Researcher: The target is the anti-sigma factor antagonist from Leptospira: MIENWDDYTVESGDFKMEVLQQRFVPLPESAVYFELSGEINLYNSQVMKENLEILISKGIHHLFLNFEQVSYIDSSGLGVCLGIHSRLVKQQGYIRIVSPSEKVRYVLELTKLKSLLQIFPTLEQAIAHT

The starting nanobody, numbered sequentially, is: QVQLVESGGGLVQPGGSLRLSCVASGFNSRYILLYLDGWFRQAPGKEREGLSRIRSGRDGKTSYSDSVKGRFTISRDNAKNTVYLQMNSLKPEDTAVYYCARLLFPLRGSDEYDYWGQGTQVTVSS

Backbone model:
Amino acid sequence: MIENWDDYTVESGDFKMEVLQQRFVPLPESAVYFELSGEINLYNSQVMKENLEILISKGIHHLFLNFEQVSYIDSSGLGVCLGIHSRLVKQQGYIRIVSPSEKVRYVLELTKLKSLLQIFPTLEQAIAHT
Amino acid sequence: QVQLVESGGGLVQPGGSLRLSCVASGFNSRYILLYLDGWFRQAPGKEREGLSRIRSGRDGKTSYSDSVKGRFTISRDNAKNTVYLQMNSLKPEDTAVYYCARLLFPLRGSDEYDYWGQGTQVTVSS
Repeated sequence: MIENWDDYTVESGDFKMEVLQQRFVPLPESAVYFELSGEINLYNSQVMKENLEILISKGIHHLFLNFEQVSYIDSSGLGVCLGIHSRLVKQQGYIRIVSPSEKVRYVLELTKLKSLLQIFPTLEQAIAHT
Repeated sequence: QVQLVESGGGLVQPGGSLRLSCVASGFNSRYILLYLDGWFRQAPGKEREGLSRIRSGRDGKTSYSDSVKGRFTISRDNAKNTVYLQMNSLKPEDTAVYYCARLLFPLRGSDEYDYWGQGTQVTVSS
């Protein structure tokens, strides 16, 4: 479990990642829940990638990403999500997208990432899925 | 390349003071905002000892080991990417190689720091 993260925020332009861990107990073992906001694009996808890869290297196997406040995602952001998915699968883990907007959900469906990333309307449903 | 580089060591008489600096370079502070910086020391034939640490973020919380509390002060200058250890009232038993280290994304129960400097010698002798 990640300790004392409730004031942790990563920003790049109008893109943000915030830890939501404290409000949503219980999470699975080795899990982190983030809220993302803004656009995920060529200019900031590296921020997302580097933070998530550090967490994976420290033993996080289960990533829940709340996309409710994500207004846009392009091929760079999708590429990061796919790379993270591939790495987590090797550890019998997963990345799950929670509450994407209609626009973002459509992009995920068109790219066939819906079946890989798994999309859920709520965190409770994302946790309950087996 | 990410690096931590210590400086400010040297020879000092008992009761004296030194200020150590640890310059962090190659870390992208826009990407990662949650970390701990710490000072450690290791005397010959002894295990490495944690002395002090300072948390990233606005509050910059610090902690100290009992062996140095009241004598040593950790601080940080974010504009210079530098962490300091002000050492006062130095004693011969403070003689050691001093290291700075950084722990990214501190996890509960984890105390293995991710990056280490090469160390700077501090010698307290008459």

Modeller: All structures and binding effects here are predicted from computer-built interfaces, not measured.

Researcher: Binder D114 forms a salt bridge with target K58. What does D114I do?

Modeller: Predicted binding is reduced, and no reliable pose emerges. Isoleucine cannot pair with lysine's charge, a likely cause.

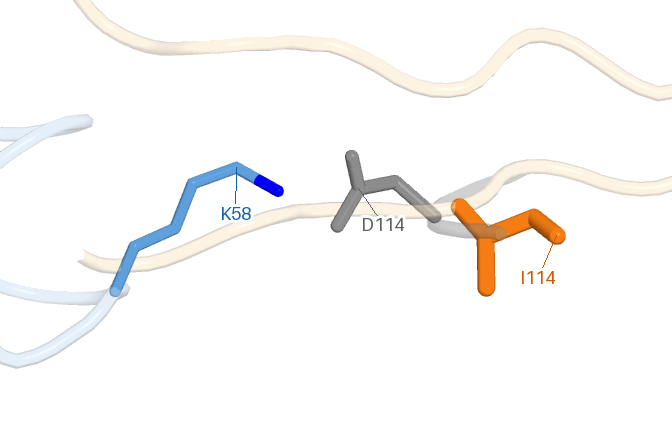
D114I laid onto the parent's pose near target K58, with the old side chain gray, the new one orange and the target blue. Here and below, any dashes link polar atoms that lie close in one sampled model; the discussion ignores those that don't recur across predictions.

Researcher: And I32D+F105Y+R108Y? I32 touches target I54, F105 meets target W5, N51, I54, L55 and K58, and R108 has no steady partner.

Modeller: The modelled interaction gets weaker, with the binder's placement uncertain. Adding polar groups against a largely hydrophobic patch may be costly, but no substitution is isolated.

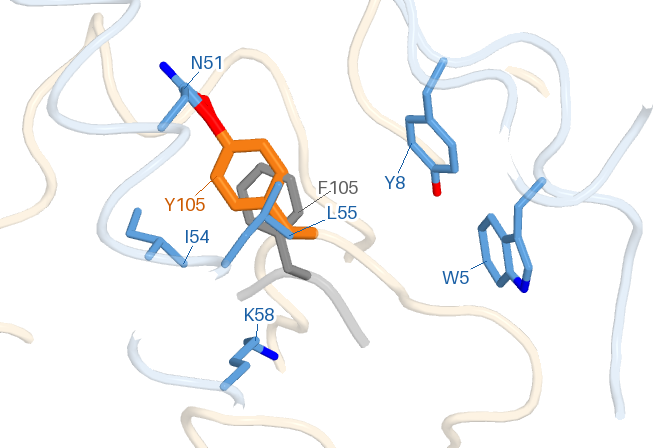
F105Y with target W5, N51, I54, L55 and K58.

Researcher: L34, in CDR1, rests against target Y8. What about L34P?

Modeller: It reduces predicted binding and leaves the pose unresolved. Proline lacks a backbone NH and may distort the loop.

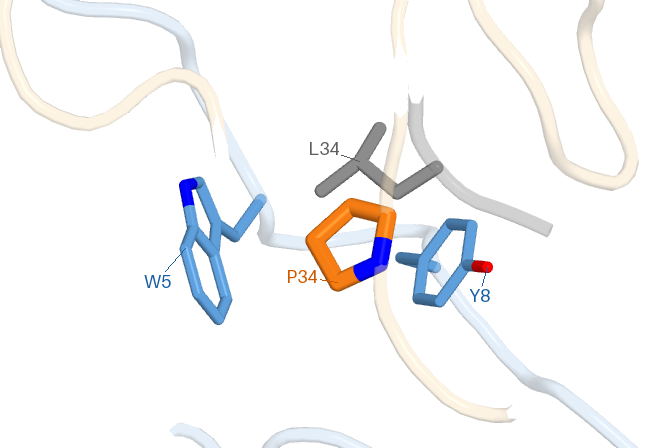
L34P with target W5 and Y8.

Researcher: And L34F, at that same contact?

Modeller: Predicted binding is greatly improved, and this becomes the parent. The pose shifts, and binder F34 reaches Y8, V10, M17, V19 and F34 on the target's strands, probably filling a hydrophobic pocket better than leucine. The backbones of binder L33 and F34 hydrogen-bond to target N51, and Y35 gains a backbone hydrogen bond with target Y8. Binder R55 trades its salt bridge with target D7 for a hydrogen bond to target N4's backbone.

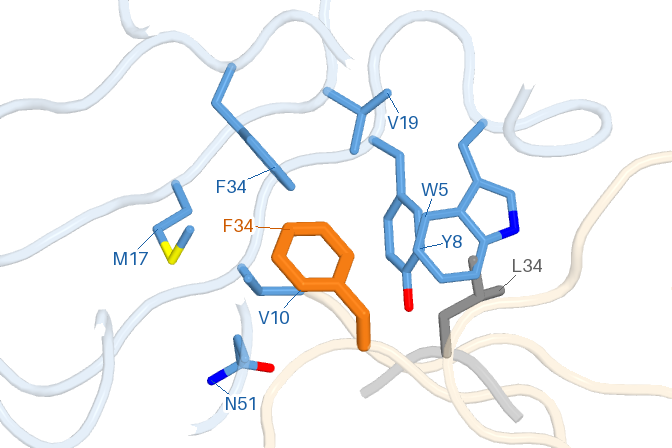
L34F with target Y8, V10, M17, V19, F34 and N51.

Researcher: What does I32T do, where CDR1 meets target I54?

Modeller: Predicted binding is essentially unchanged, so the parent stays. T32 only grazes target N51, and R55 loses its bond to target N4, suggesting that neither this bond nor the isoleucine's packing is essential.

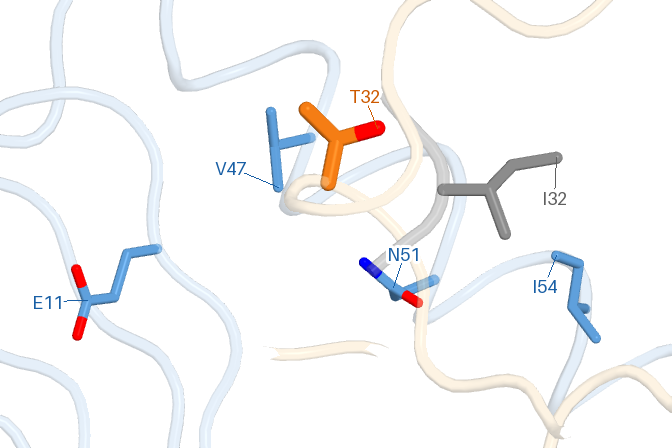
I32T with target E11, V47, N51 and I54.

Researcher: How about Y31D+L33Y+G57V? Y31 lies along target helix residues Q46, V47 and E50, L33 contacts target V10, E11, V47 and N51, and both make backbone hydrogen bonds with N51. G57 skims target Y8, T9 and V10.

Modeller: The modelled interaction gets much weaker, with no dependable pose. Aspartate might repel target E50, or the larger residues might crowd the interface.

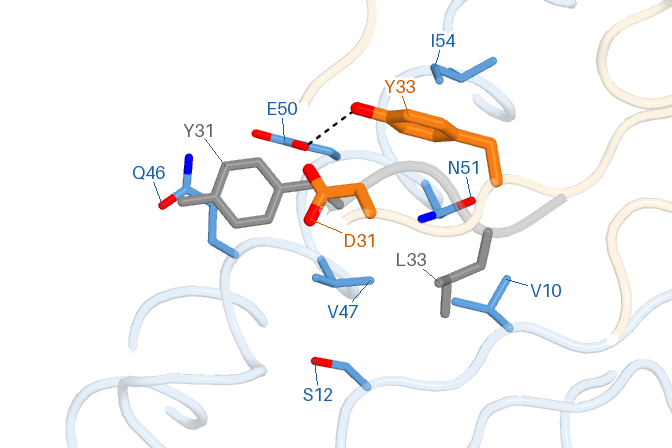
L33Y and Y31D with target V10, Q46, V47, E50 and N51.

Researcher: Y35 has that backbone bond with target Y8. What happens with Y35W?

Modeller: Predicted binding is reduced. W35 merely brushes Y8, without the bond. Perhaps the larger ring displaces the backbone.

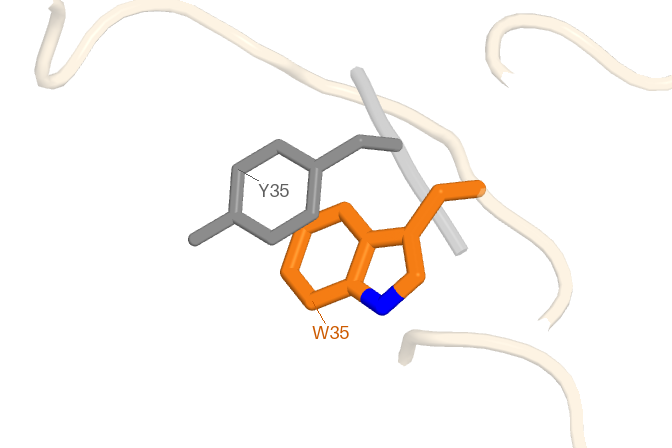
Y35W, with no target residue near enough to draw.

Researcher: In CDR2, S56 hydrogen-bonds to target Y8 through backbone and side chain. What about S56V?

Modeller: It weakens the modelled interaction. V56 finds no steady partner, and although binder P106 gains contact with Y8, binder Y35 and R55 lose their hydrogen bonds. Serine's small size and hydroxyl seem to support that network.

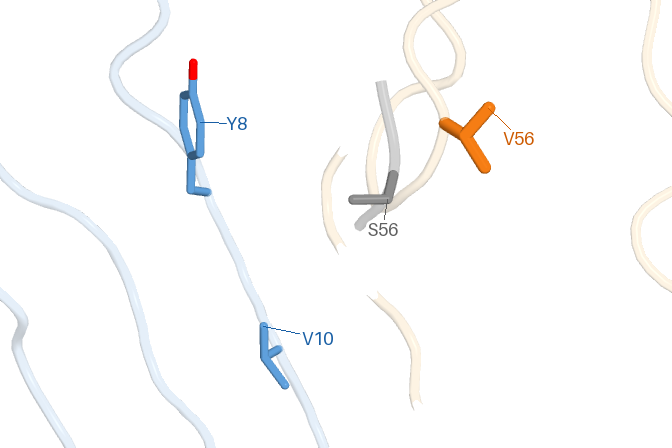
S56V with target Y8 and V10.

Researcher: F34S+S56N+G109R changes the binder's pocket phenylalanine, that serine and a CDR3 glycine without steady contacts. How does it fare?

Modeller: Predicted binding is reduced. S34 touches only target W5 and Y8, N56 meets Y8 without hydrogen bonds, and R109 finds no partner. Binder R55 and F105 lose target N4 and F34, respectively. An emptied pocket and lost bonds could both contribute.

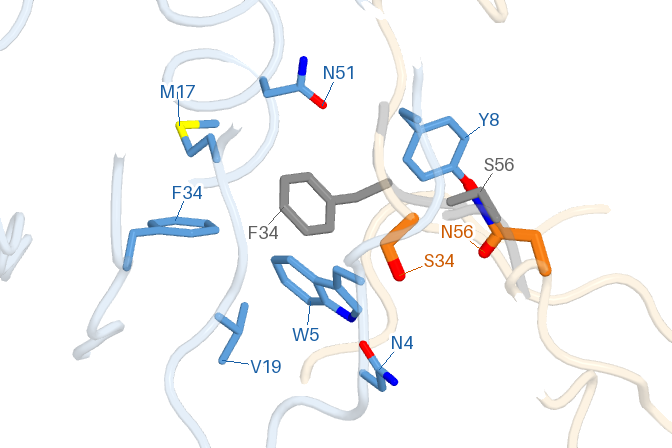
F34S and S56N with target W5, Y8, M17, V19 and F34.

Researcher: And R55K+S56T+R108Y? R55 bonds to target N4 and lies against Y8, S56's partner, while R108 shares a backbone hydrogen bond with target M1.

Modeller: The modelled interaction gets weaker. K55 keeps Y8, T56 hardly reaches it, and Y108 meets target I60, but their hydrogen bonds are gone. Binder D59 nears the like-charged target D7, and F105 exchanges target F34 for K58. Even conservative substitutions may upset the bonding geometry, though their separate effects are unknown.

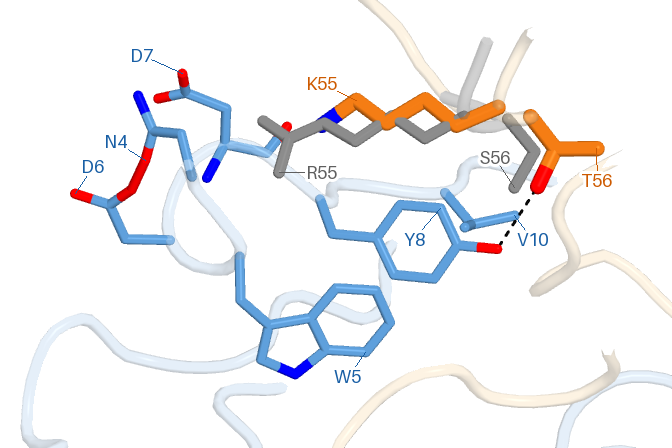
R55K and S56T with target N4, D7 and Y8.

Researcher: What about I32Y+R55I+P106Y? On the target, I32 contacts I54, R55 contacts N4 and Y8, and P106 contacts W5.

Modeller: Predicted binding is sharply reduced. The binder cannot be placed reliably, so contacts offer no explanation.

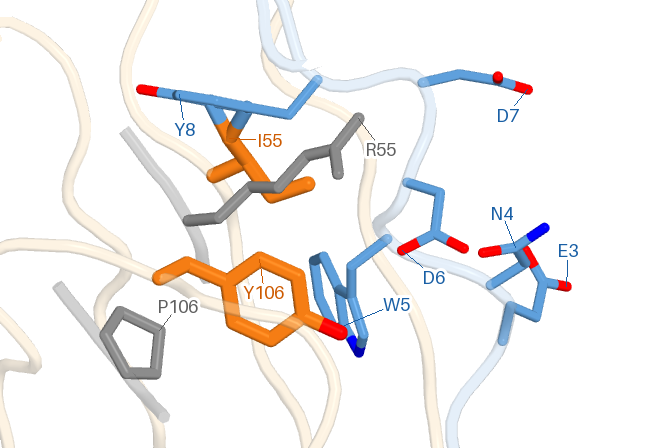
R55I and P106Y with target N4, W5, D7 and Y8.

Researcher: And L33Y+S56Y+F105T? L33 sits between target strand and helix, S56 bonds to target Y8, and F105 touches target F34, N51, I54 and L55.

Modeller: This variant has a far weaker modelled interaction and no trustworthy pose. The tyrosines may be too bulky, and threonine too short to cover the helix.

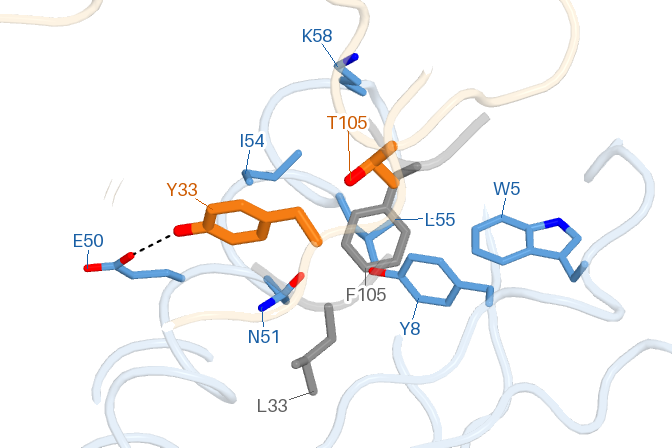
F105T and L33Y with target Y8, N51, I54 and L55.

Researcher: What does F105M alone do at that CDR3 contact?

Modeller: Predicted binding is improved, and the parent now carries L34F+F105M. Methionine keeps target N51, I54 and L55 but not target F34. Its flexible chain may fit the helix more comfortably, though the contacts alone don't explain the gain.

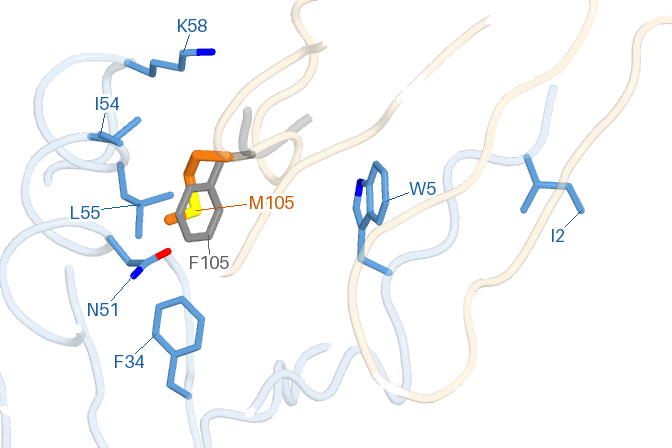
F105M with target W5, F34, N51, I54 and L55.

Researcher: How about R53W+L107I+R108P? R53 touches target M1, hydrogen-bonds to target I2's backbone and forms a salt bridge with target E3. L107 contacts target W5, V19, F34 and L55, while R108 now grazes target S30 and I60.

Modeller: The modelled interaction gets stronger, and all three are carried forward. On the target, W53 retains only M1, I107 meets L55, K58 and I60, and P108 rests on W5. Binder L36 and R55 gain target I2, and P106 gains target Y8. Better packing around the target's N-terminus may outweigh the lost polar bonds, but no single substitution can be credited.

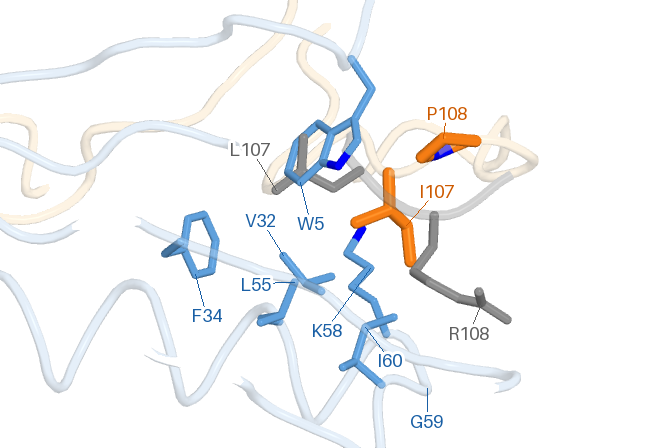
L107I and R108P with target W5, L55, K58 and I60.

Researcher: And L33W+Y35S+D114G? L33 contacts target V10, E11, S12, V47 and N51, Y35 bonds to target Y8, and D114 pairs with target K58.

Modeller: Predicted binding is greatly reduced, and the pose is uncertain. Crowding at binder position 33 and the missing salt bridge are plausible causes.

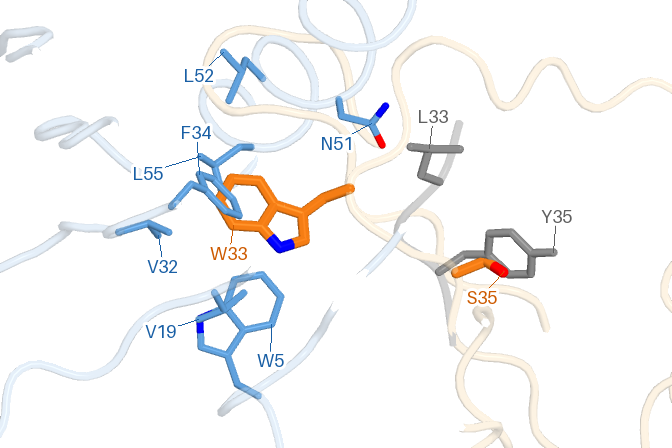
L33W and Y35S laid onto the parent's pose, with target W5, V19, F34, N51 and L55.

Researcher: Which design is best overall?

Modeller: L34F+R53W+F105M+L107I+R108P, with a confidently modelled interface and predicted binding much improved over the start: QVQLVESGGGLVQPGGSLRLSCVASGFNSRYILFYLDGWFRQAPGKEREGLSWIRSGRDGKTSYSDSVKGRFTISRDNAKNTVYLQMNSLKPEDTAVYYCARLLMPIPGSDEYDYWGQGTQVTVSS

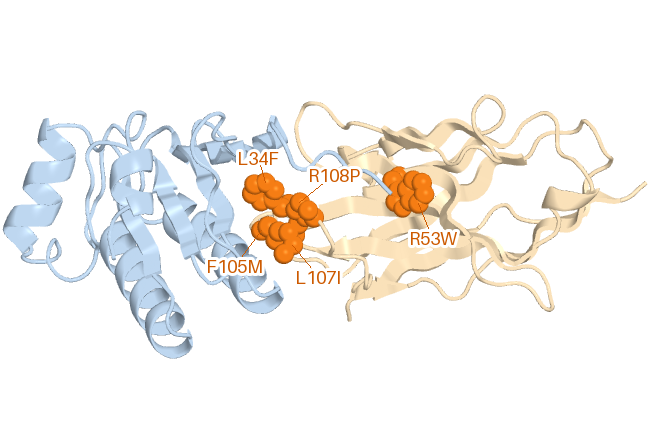
The final complex, with the target pale blue, the binder pale orange and the substituted side chains as orange spheres.

Researcher: What does this target want from a binder?

Modeller: The predictions favor phenylalanine at binder position 34, against the target's hydrophobic strands, with Y31 and L33 along the helix and CDR1 backbone bonds to target N51. They favor a small hydrogen-bonding serine at 56 and tyrosine over tryptophan at 35, both engaging target Y8. In CDR3, they prefer flexible, hydrophobic methionine at 105 and an acidic residue at 114 for target K58. Binder W53, I107 and P108 help as a set, while position 32 tolerates threonine.

They disfavor proline at 34, valine at 56 and removing the charge at 114. Large aromatics at 33 also look worth avoiding, though that evidence comes only from combined substitutions.